The target is a bacterial NUDIX family NTP pyrophosphohydrolase.

Target sequence: MAKKSAGILLFRKNGGQLSVLLVHPGGPFWKNKDAGAWSVPKGEIMEDEDPLERARTEFSEETGQEITGNYIPLAAVTQKGGKKVYCWAVEGNLEASKLSSNTIQIQWPPRSGKMMEIPEVDRWEWFSPEEARIKINPAQVAFIDELEELMNKS

Starting minibinder: MSLLDFLEDQIDLFEYRIEELAKKIKPKKKNPPSKPVEEELEEDEEEFELVLELYEMVKEQEQ

The two are predicted to dock like this:
């Protein structure tokens, strides 16, 4: 059964300029990789769980903050490995000094017996839509496009 | 997110990167290039193998 994930595309408008918040994965392989590596904050949906509530929980775990507001559903996307990602857009702001991330334990190198702790997310950044399309996981570019389309319809 | 969920995302990203880099290269060259697309592809393939090994190890440990 294909796995399902839920995430949040946090956006803001400063002086009419749209920006989105993306996160960058932690760990030894990605610290020097940038384009295409970023993602909306997201996580796997548990059985019988409300997808939006999962998305909000994962956002809080990955950023340390909660966002209240009007959650706008976006069309789901499918990542290369078949994982389906549901996403909601919400308008809000975050302070970088208050962002935090959970950590995870990995055995590194594999099968070495050596354990290391890595953050799930090692960077948080606000991007313009143009920048976001370059930074974000290619399957998730559609979230950026849909958000920009919604913001232009008025 | 769980460790497996995290590693699955990394595997997906490596697959994207490797596929895109491979499209920029015709049949594999034997000559050592300057640090262009070919060298980047080799490095990514090596790292991908390690991530896959870690993923399989973690799957073996989960019940």
């Amino acid at each position: 059964m294909a796995k399902k994930s839920a995430g949040i595309l946090l956006f803001r408008k400063n002086g009419g300029q749209l920006s989105v918040l993306l996160v960058h994965p932690g760990g030894p392989f990605w610290k020097n990789k940038d384009a295409g590596a970023w993602s909306v904050p997201k996580g796997e949906i548990m059985e019988d769980e409300d997808p939006l509530e999962r998305a909000r929980t994962e956002f809080s775990e990955e950023t340390g903050q909660e966002i209240t507001g009007n959650y706008i559903p976006l069309a789901a996307v499918t990542q290369k490995g078949g994982k389906k990602v549901y996403c909601w857009a919400v308008e809000g702001n975050l302070e970088a000094s208050k962002l935090s991330s959970n950590t995870i334990q990995i055995q590194w190198p594999p099968r070495s017996g050596k354990m290391m702790e890595i953050p799930e997310v090692d960077r948080w950044e606000w991007f313009s839509p143009e920048e976001a399309r370059i930074k974000i996981n290619p399957a998730q570019v559609a979230f950026i496009d849909e958000l920009e389309e919604l913001m232009n319809k008025s | 997110m769980s460790l497996l969920d995290f590693l699955e995302d990394q595997i997906d990203l490596f697959e994207y990167r490797i596929e895109e880099l491979a499209k920029k290269i015709k049949p594999k060259k034997k000559n050592p290039p300057s640090k262009p697309v070919e060298e980047e592809l080799e490095e990514d393939e090596e790292e991908f193998e390690l991530v896959l090994e870690l993923y399989e190890m973690v799957k073996e440990q989960e019940q």

All structures and outcomes here came from computer predictions rather than experiments.

The first mutant was L3→M, in helix 1 of the binder, where the leucine grazed the target's I104, Q105 and I106. It was predicted to bind far worse than the starting design, which remained the template. No reliable pose emerged, and such light contacts did not explain so large a drop.

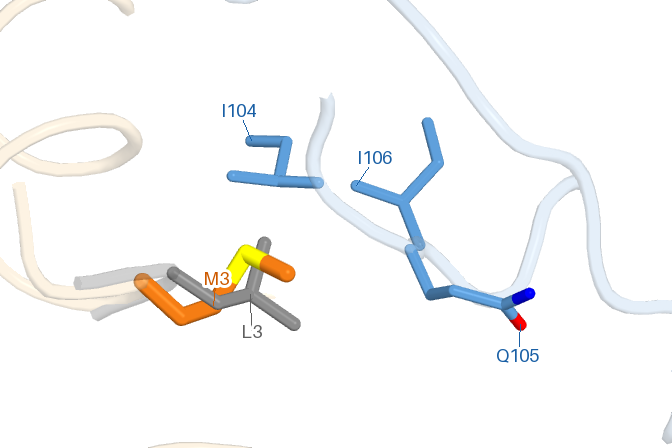
L3→M beside the target's I104, Q105 and I106, with the old side chain gray, the new one orange and target residues blue. These views use one predicted model apiece and draw its polar contacts as dashes; some don't hold up in repeat predictions, and the text doesn't count them.

Next came L3→M + D5→A + V51→A. D5 had formed a salt bridge with the target's K83 and a hydrogen bond to the backbone of its E44, while V51, in helix 2, rested on the target's F29. Predicted binding deteriorated. M3 made no lasting contact, A5 only brushed the target's E58, and A51 still met F29. Losing the aspartate's polar bonds may have contributed.

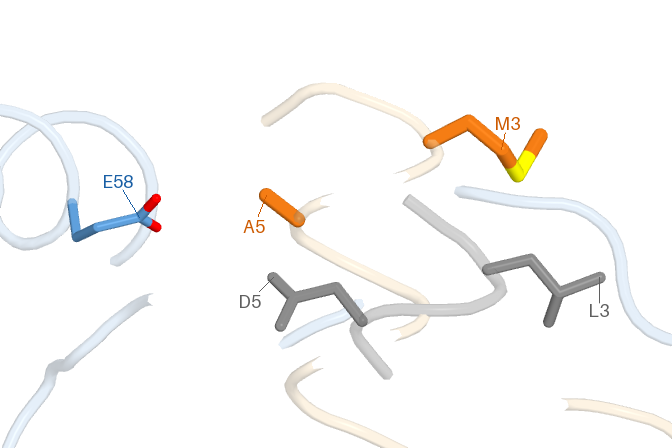
D5→A and L3→M near the target's E58, with the old binder laid onto the new pose.

In S2→N + Y16→S + L54→W, the binder's S2 had skimmed the target's E44, Y16 had leaned on K80 and P138, and L54 had nestled against I106, W108 and P110. According to the prediction, this binder was far worse at holding the target. Its placement was uncertain. Removing one ring or crowding in another could each have hurt.

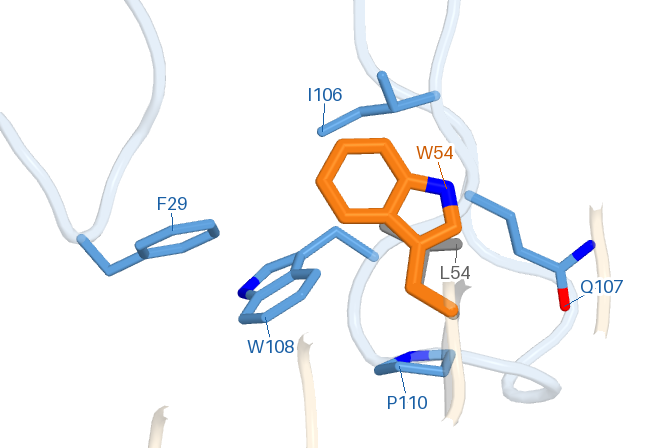
L54→W among the target's F29, I106, Q107, W108 and P110.

Y55→R replaced a helix 2 tyrosine that had no regular contact with the target. Modelled affinity fell sharply, and no dependable pose was found. Interface contacts offered no explanation, though the ring may have supported the binder's own fold.

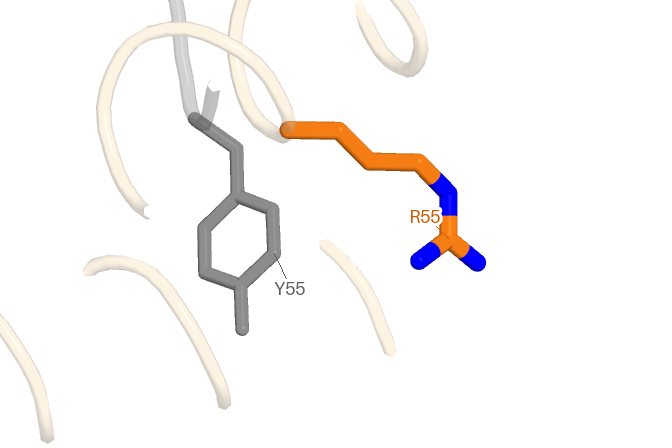
Y55→R laid onto the earlier design's pose, with no target residue close enough to draw.

V51→A, on its own, trimmed the valine lying against the target's F29. This binder was expected to bind much less strongly, and it had no trustworthy pose. Alanine may have covered the ring too poorly, but that reading was shaky: V51→A and L3→M each did more harm alone than they had together with D5→A.

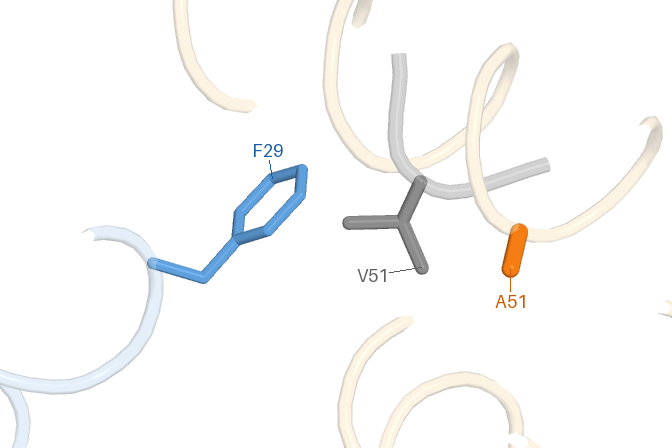
V51→A next to the target's F29.

D9→E + R17→Q + E60→Y changed three charged binder residues. D9 had paired with the target's K42 and K83 and hydrogen-bonded to Q79, R17 had lain against W30 and K33, and E60 had paired with R111. Computed binding strength seemed far lower than the template's. With no clear pose, disrupted salt bridges were only a plausible guess.

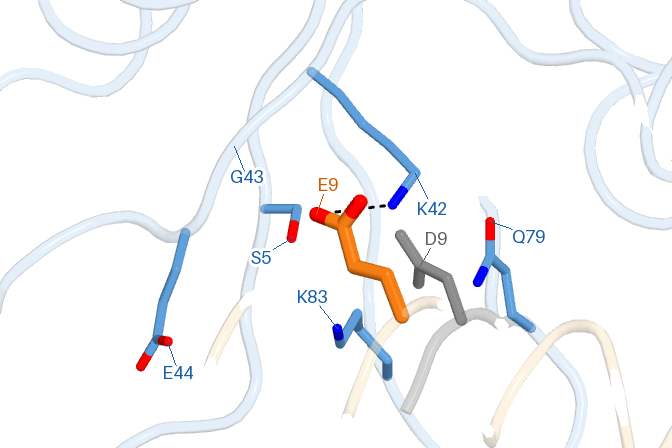
D9→E near the target's K42, E44, Q79 and K83.

F6→I swapped out a helix 1 ring that sat against the target's I104, I118 and E120. The mutant scored worse than the template in the prediction. I6 kept only E120, although the binder's L3 settled onto I104. A smaller, branched side chain probably could not span this hydrophobic patch.

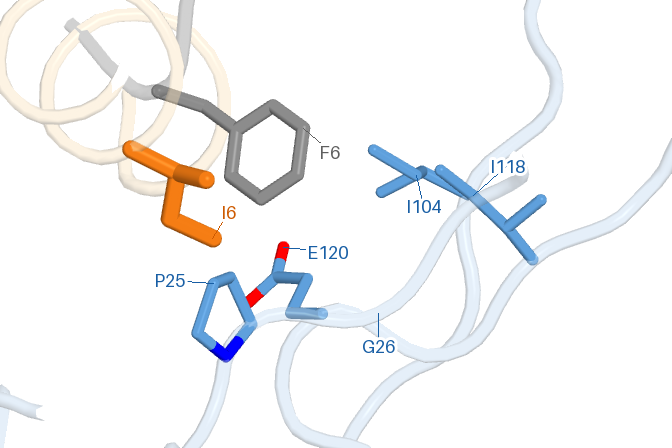
F6→I facing the target's I104, I118 and E120.

D5→E lengthened the aspartate that bonded to the target's K83 and E44 backbone. Predicted binding weakened. E5 kept the backbone hydrogen bond and pressed against G43 and E44, but the K83 salt bridge disappeared. The extra carbon likely put the charge in the wrong spot while leaving it near the acidic E44.

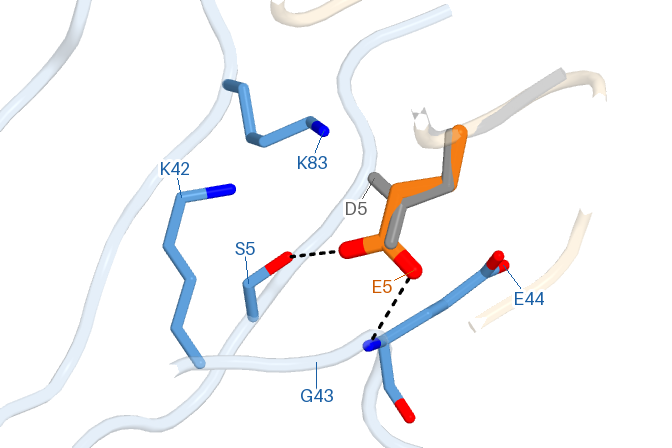
D5→E beside the target's G43, E44 and K83.

F6→W + R17→F + K28→L revisited the ring on the target's I104, I118 and E120 and the arginine on its W30 and K33, along with a loop lysine that had no stable contact. The prediction made this binder better at holding the target, and it became the template.

W6 lay across I104, I106 and I118, F17 kept W30 and K33 and added A37, and L28 stayed off the interface. The binder's E40 also gained a salt bridge to K33. Fuller hydrophobic coverage, and removing a positive charge beside K33, could both have helped, but no mutation could be credited individually.

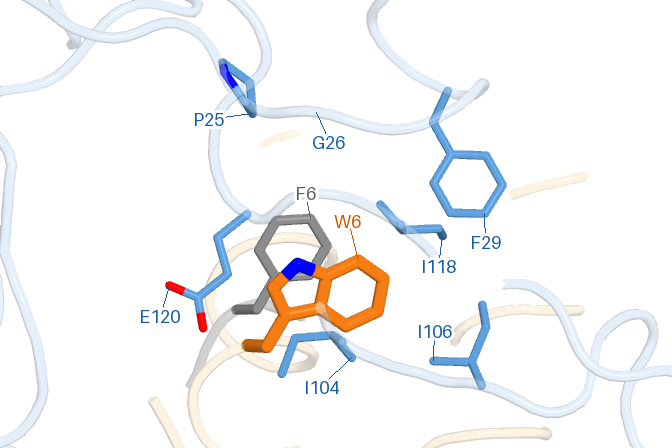
F6→W by the target's I104, I106, I118 and E120.

On the new template, D5→A removed the carboxylate that engaged the target's K83 and E44 backbone. The change decreased predicted affinity. A5 still touched E44 but made neither polar bond. Those bonds apparently outweighed any repulsion between the two acids.

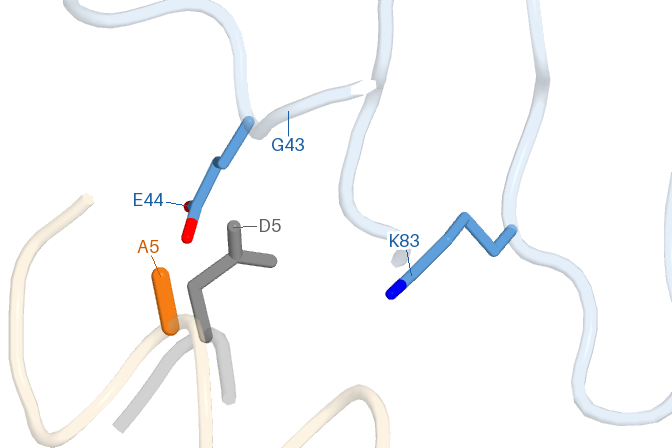
D5→A near the target's G43, E44 and K83.

E47→D shortened a helix 2 glutamate that, in this template, only brushed the target's F29 and W108. The mutant was expected to bind more strongly and took over as the template. D47 packed against F29, with no other contact changes. The shorter side chain may have fitted more neatly beside the ring, although the contacts explained little.

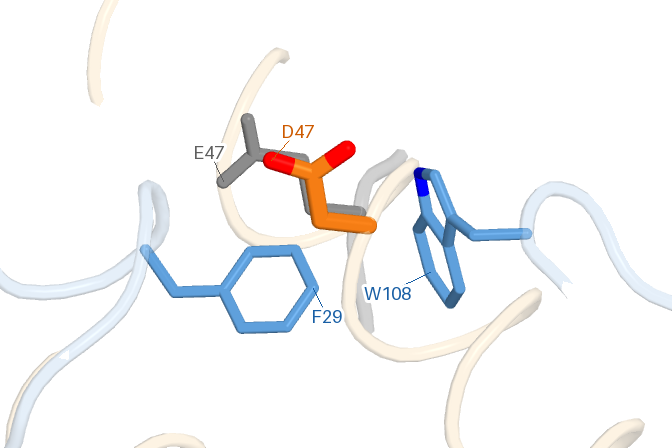
E47→D alongside the target's F29 and W108.

In F14→L + E53→D + Q61→E, the binder's F14 had covered the target's F29 and W30, E53 had touched P110 and paired with R111, and Q61 had no consistent partner. Modelled binding strength appeared far below the template's. D53 kept its contacts and E61 gained none, while L14 reached only W30 and the binder's L13 lost the target's P25. That made the missing ring the leading suspect.

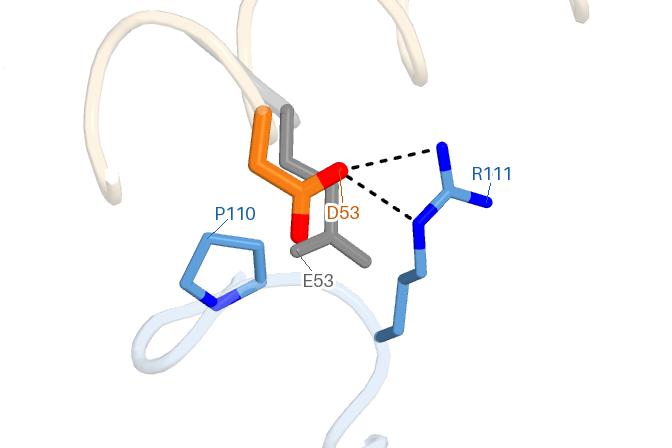
E53→D next to the target's P110 and R111.

D5→A + E15→G + D44→S removed three binder acids: D5 at the target's E44 and K83, E15 at the edge of K80, and D44, paired with K33. The predicted result was worse than the template. A5 and S44 made only glancing contacts, and G15 no steady one. D5→A had already hurt alone, and a lost K33 salt bridge and a helix-loosening glycine may have added to it.

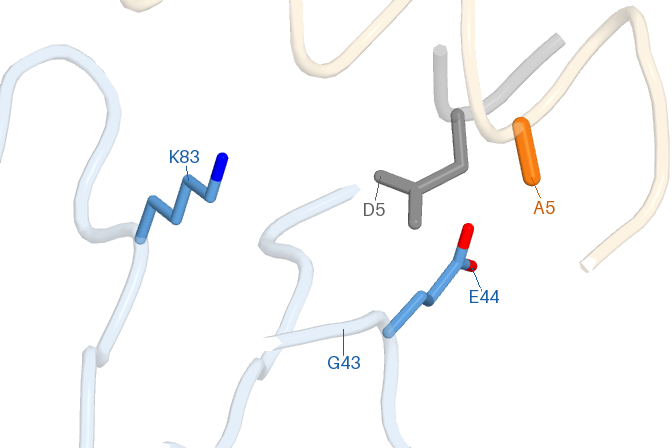
D5→A beside the target's G43, E44 and K83.

W6→F + F14→V + L21→Q altered the binder's tryptophan on the target's I104, I106 and I118, its phenylalanine on F29 and W30, and a leucine just reaching K33. Computed binding deteriorated badly. F6 traded I106 for E120, V14 lost F29, and Q21 had no lasting partner. Shrinking both aromatic side chains probably left too much hydrophobic surface uncovered.

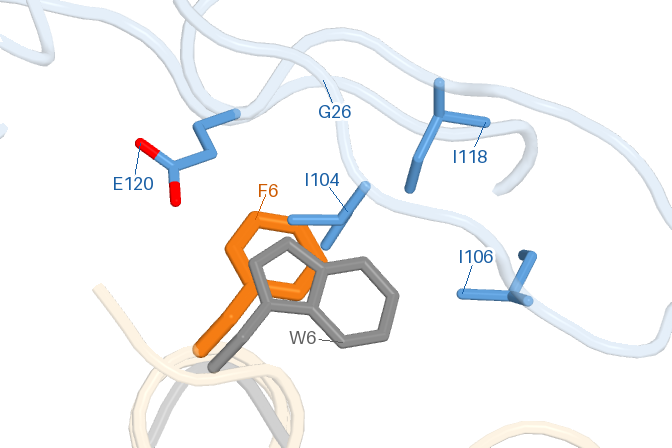
W6→F facing the target's I104, I106, I118 and E120.

With L3→F + D5→Y + D44→E, the binder residues replaced had rested on the target's I104, bonded to its E44 and K83, and paired with its K33, respectively. The prediction left this mutant much worse at holding the target, with no credible pose. Tyrosine could not have supplied the aspartate's salt bridge, and the two new rings may have crowded the start of the helix.

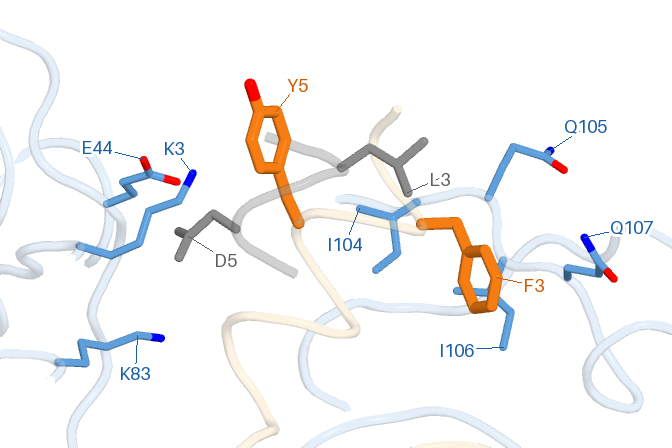
D5→Y and L3→F near the target's E44, K83, I104 and I106.

D44→F + D47→L + L50→M all fell in helix 2, where D44 had paired with the target's K33, D47 had met F29, and L50 had touched W108 and P110. Predicted affinity was essentially unaltered, so the template stayed. F44 lay against W30 and K33, L47 kept F29, and M50 added P109. New packing may have offset the lost salt bridge.

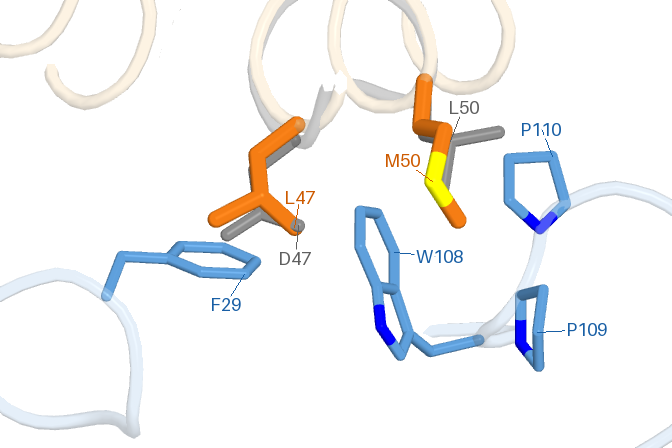
L50→M and D47→L by the target's F29, W108, P109 and P110.

D5→E + L13→K + K59→E changed the binder's aspartate at the target's E44 and K83, a leucine tucked against P25, W30 and A37, and a lysine without a regular contact. This binder was expected to bind far less strongly, and it could not be placed reliably. D5→E had been unfavorable before, and a charge in the leucine's hydrophobic site was likely costly too.

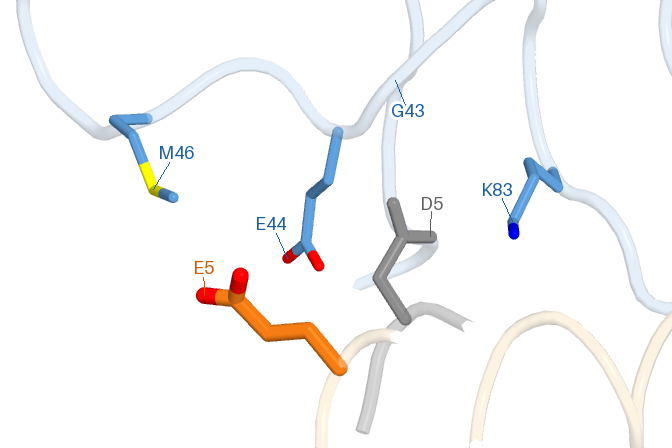
D5→E near the target's G43, E44, M46 and K83.

In Q10→Y + F14→E + V51→F, the binder's Q10 had hydrogen-bonded to the target's W30, F14 had covered F29 and W30, and V51 had touched F29 and W108. Predicted binding strength came out far lower than the template's. The pose shifted: Y10 met F29 and K33, E14 lost contact, F51 kept only F29, and the binder's D5 came away from E44. Added bulk and a charge in place of a ring probably spoiled the fit around the target's aromatic loop.

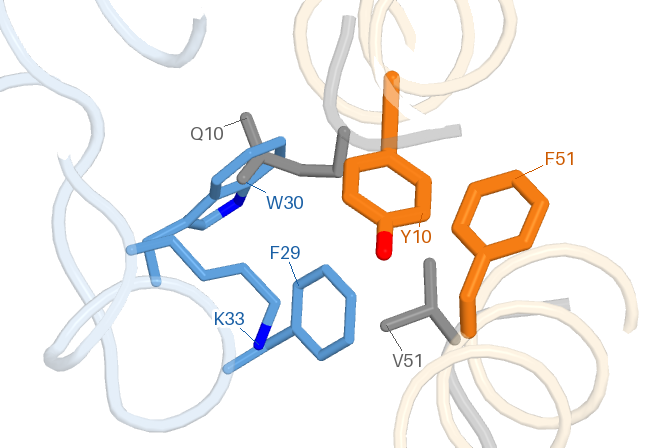
Q10→Y and V51→F around the target's F29, W30 and K33, with the old binder laid onto the new pose.

The best design overall carried F6→W + R17→F + K28→L + E47→D. It was predicted to bind far better than the starting design, with a confidently modelled interface.

Final sequence: MSLLDWLEDQIDLFEYFIEELAKKIKPLKKNPPSKPVEEELEEDEEDFELVLELYEMVKEQEQ

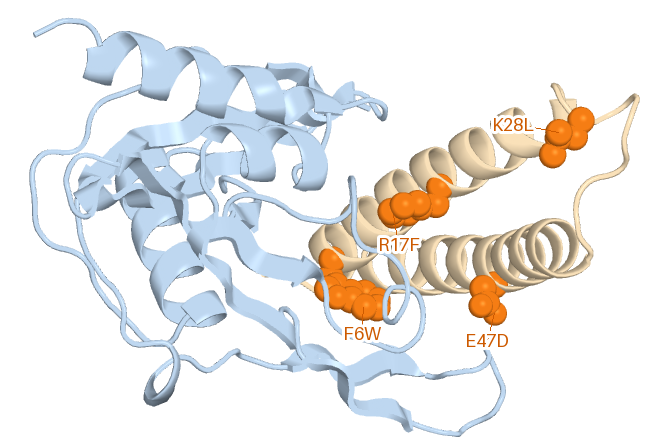
The final complex, with the target pale blue, the binder pale orange and side chains that differ from the start as orange spheres.

For this target, the predictions favored hydrophobic coverage of two surfaces. One, formed by the target's I104, I106 and I118, suited a large aromatic at binder position 6: the best design had tryptophan, and isoleucine did worse than phenylalanine. The other, around the target's F29 and W30, was covered by the binder's L13, F14, F17 and V51, with Q10 hydrogen-bonding to W30. Every replacement of F14 came with a large predicted loss, though always alongside other mutations. Nearby, the binder's L50 and L54 lay against the target's W108 and P110.

The predictions also favored well-placed acids facing the target's basic residues. Binder position 5 preferred aspartate, which reached both the target's K83 and its E44 backbone. In the best design, D9 paired with the target's K42 and K83, E19 with K80, E40 and D44 with K33, and E53 with R111, though none was tested alone. Aspartate beat glutamate at position 47, and positions 44, 47 and 50 tolerated a joint hydrophobic swap.

The changes to avoid, by these predictions, were smaller side chains at 6, 14 or 51, anything tried in place of D5, and probably charges at 13 or 14. L3 and Y55 were also best kept, since replacing either was predicted to be very costly despite little or no contact with the target.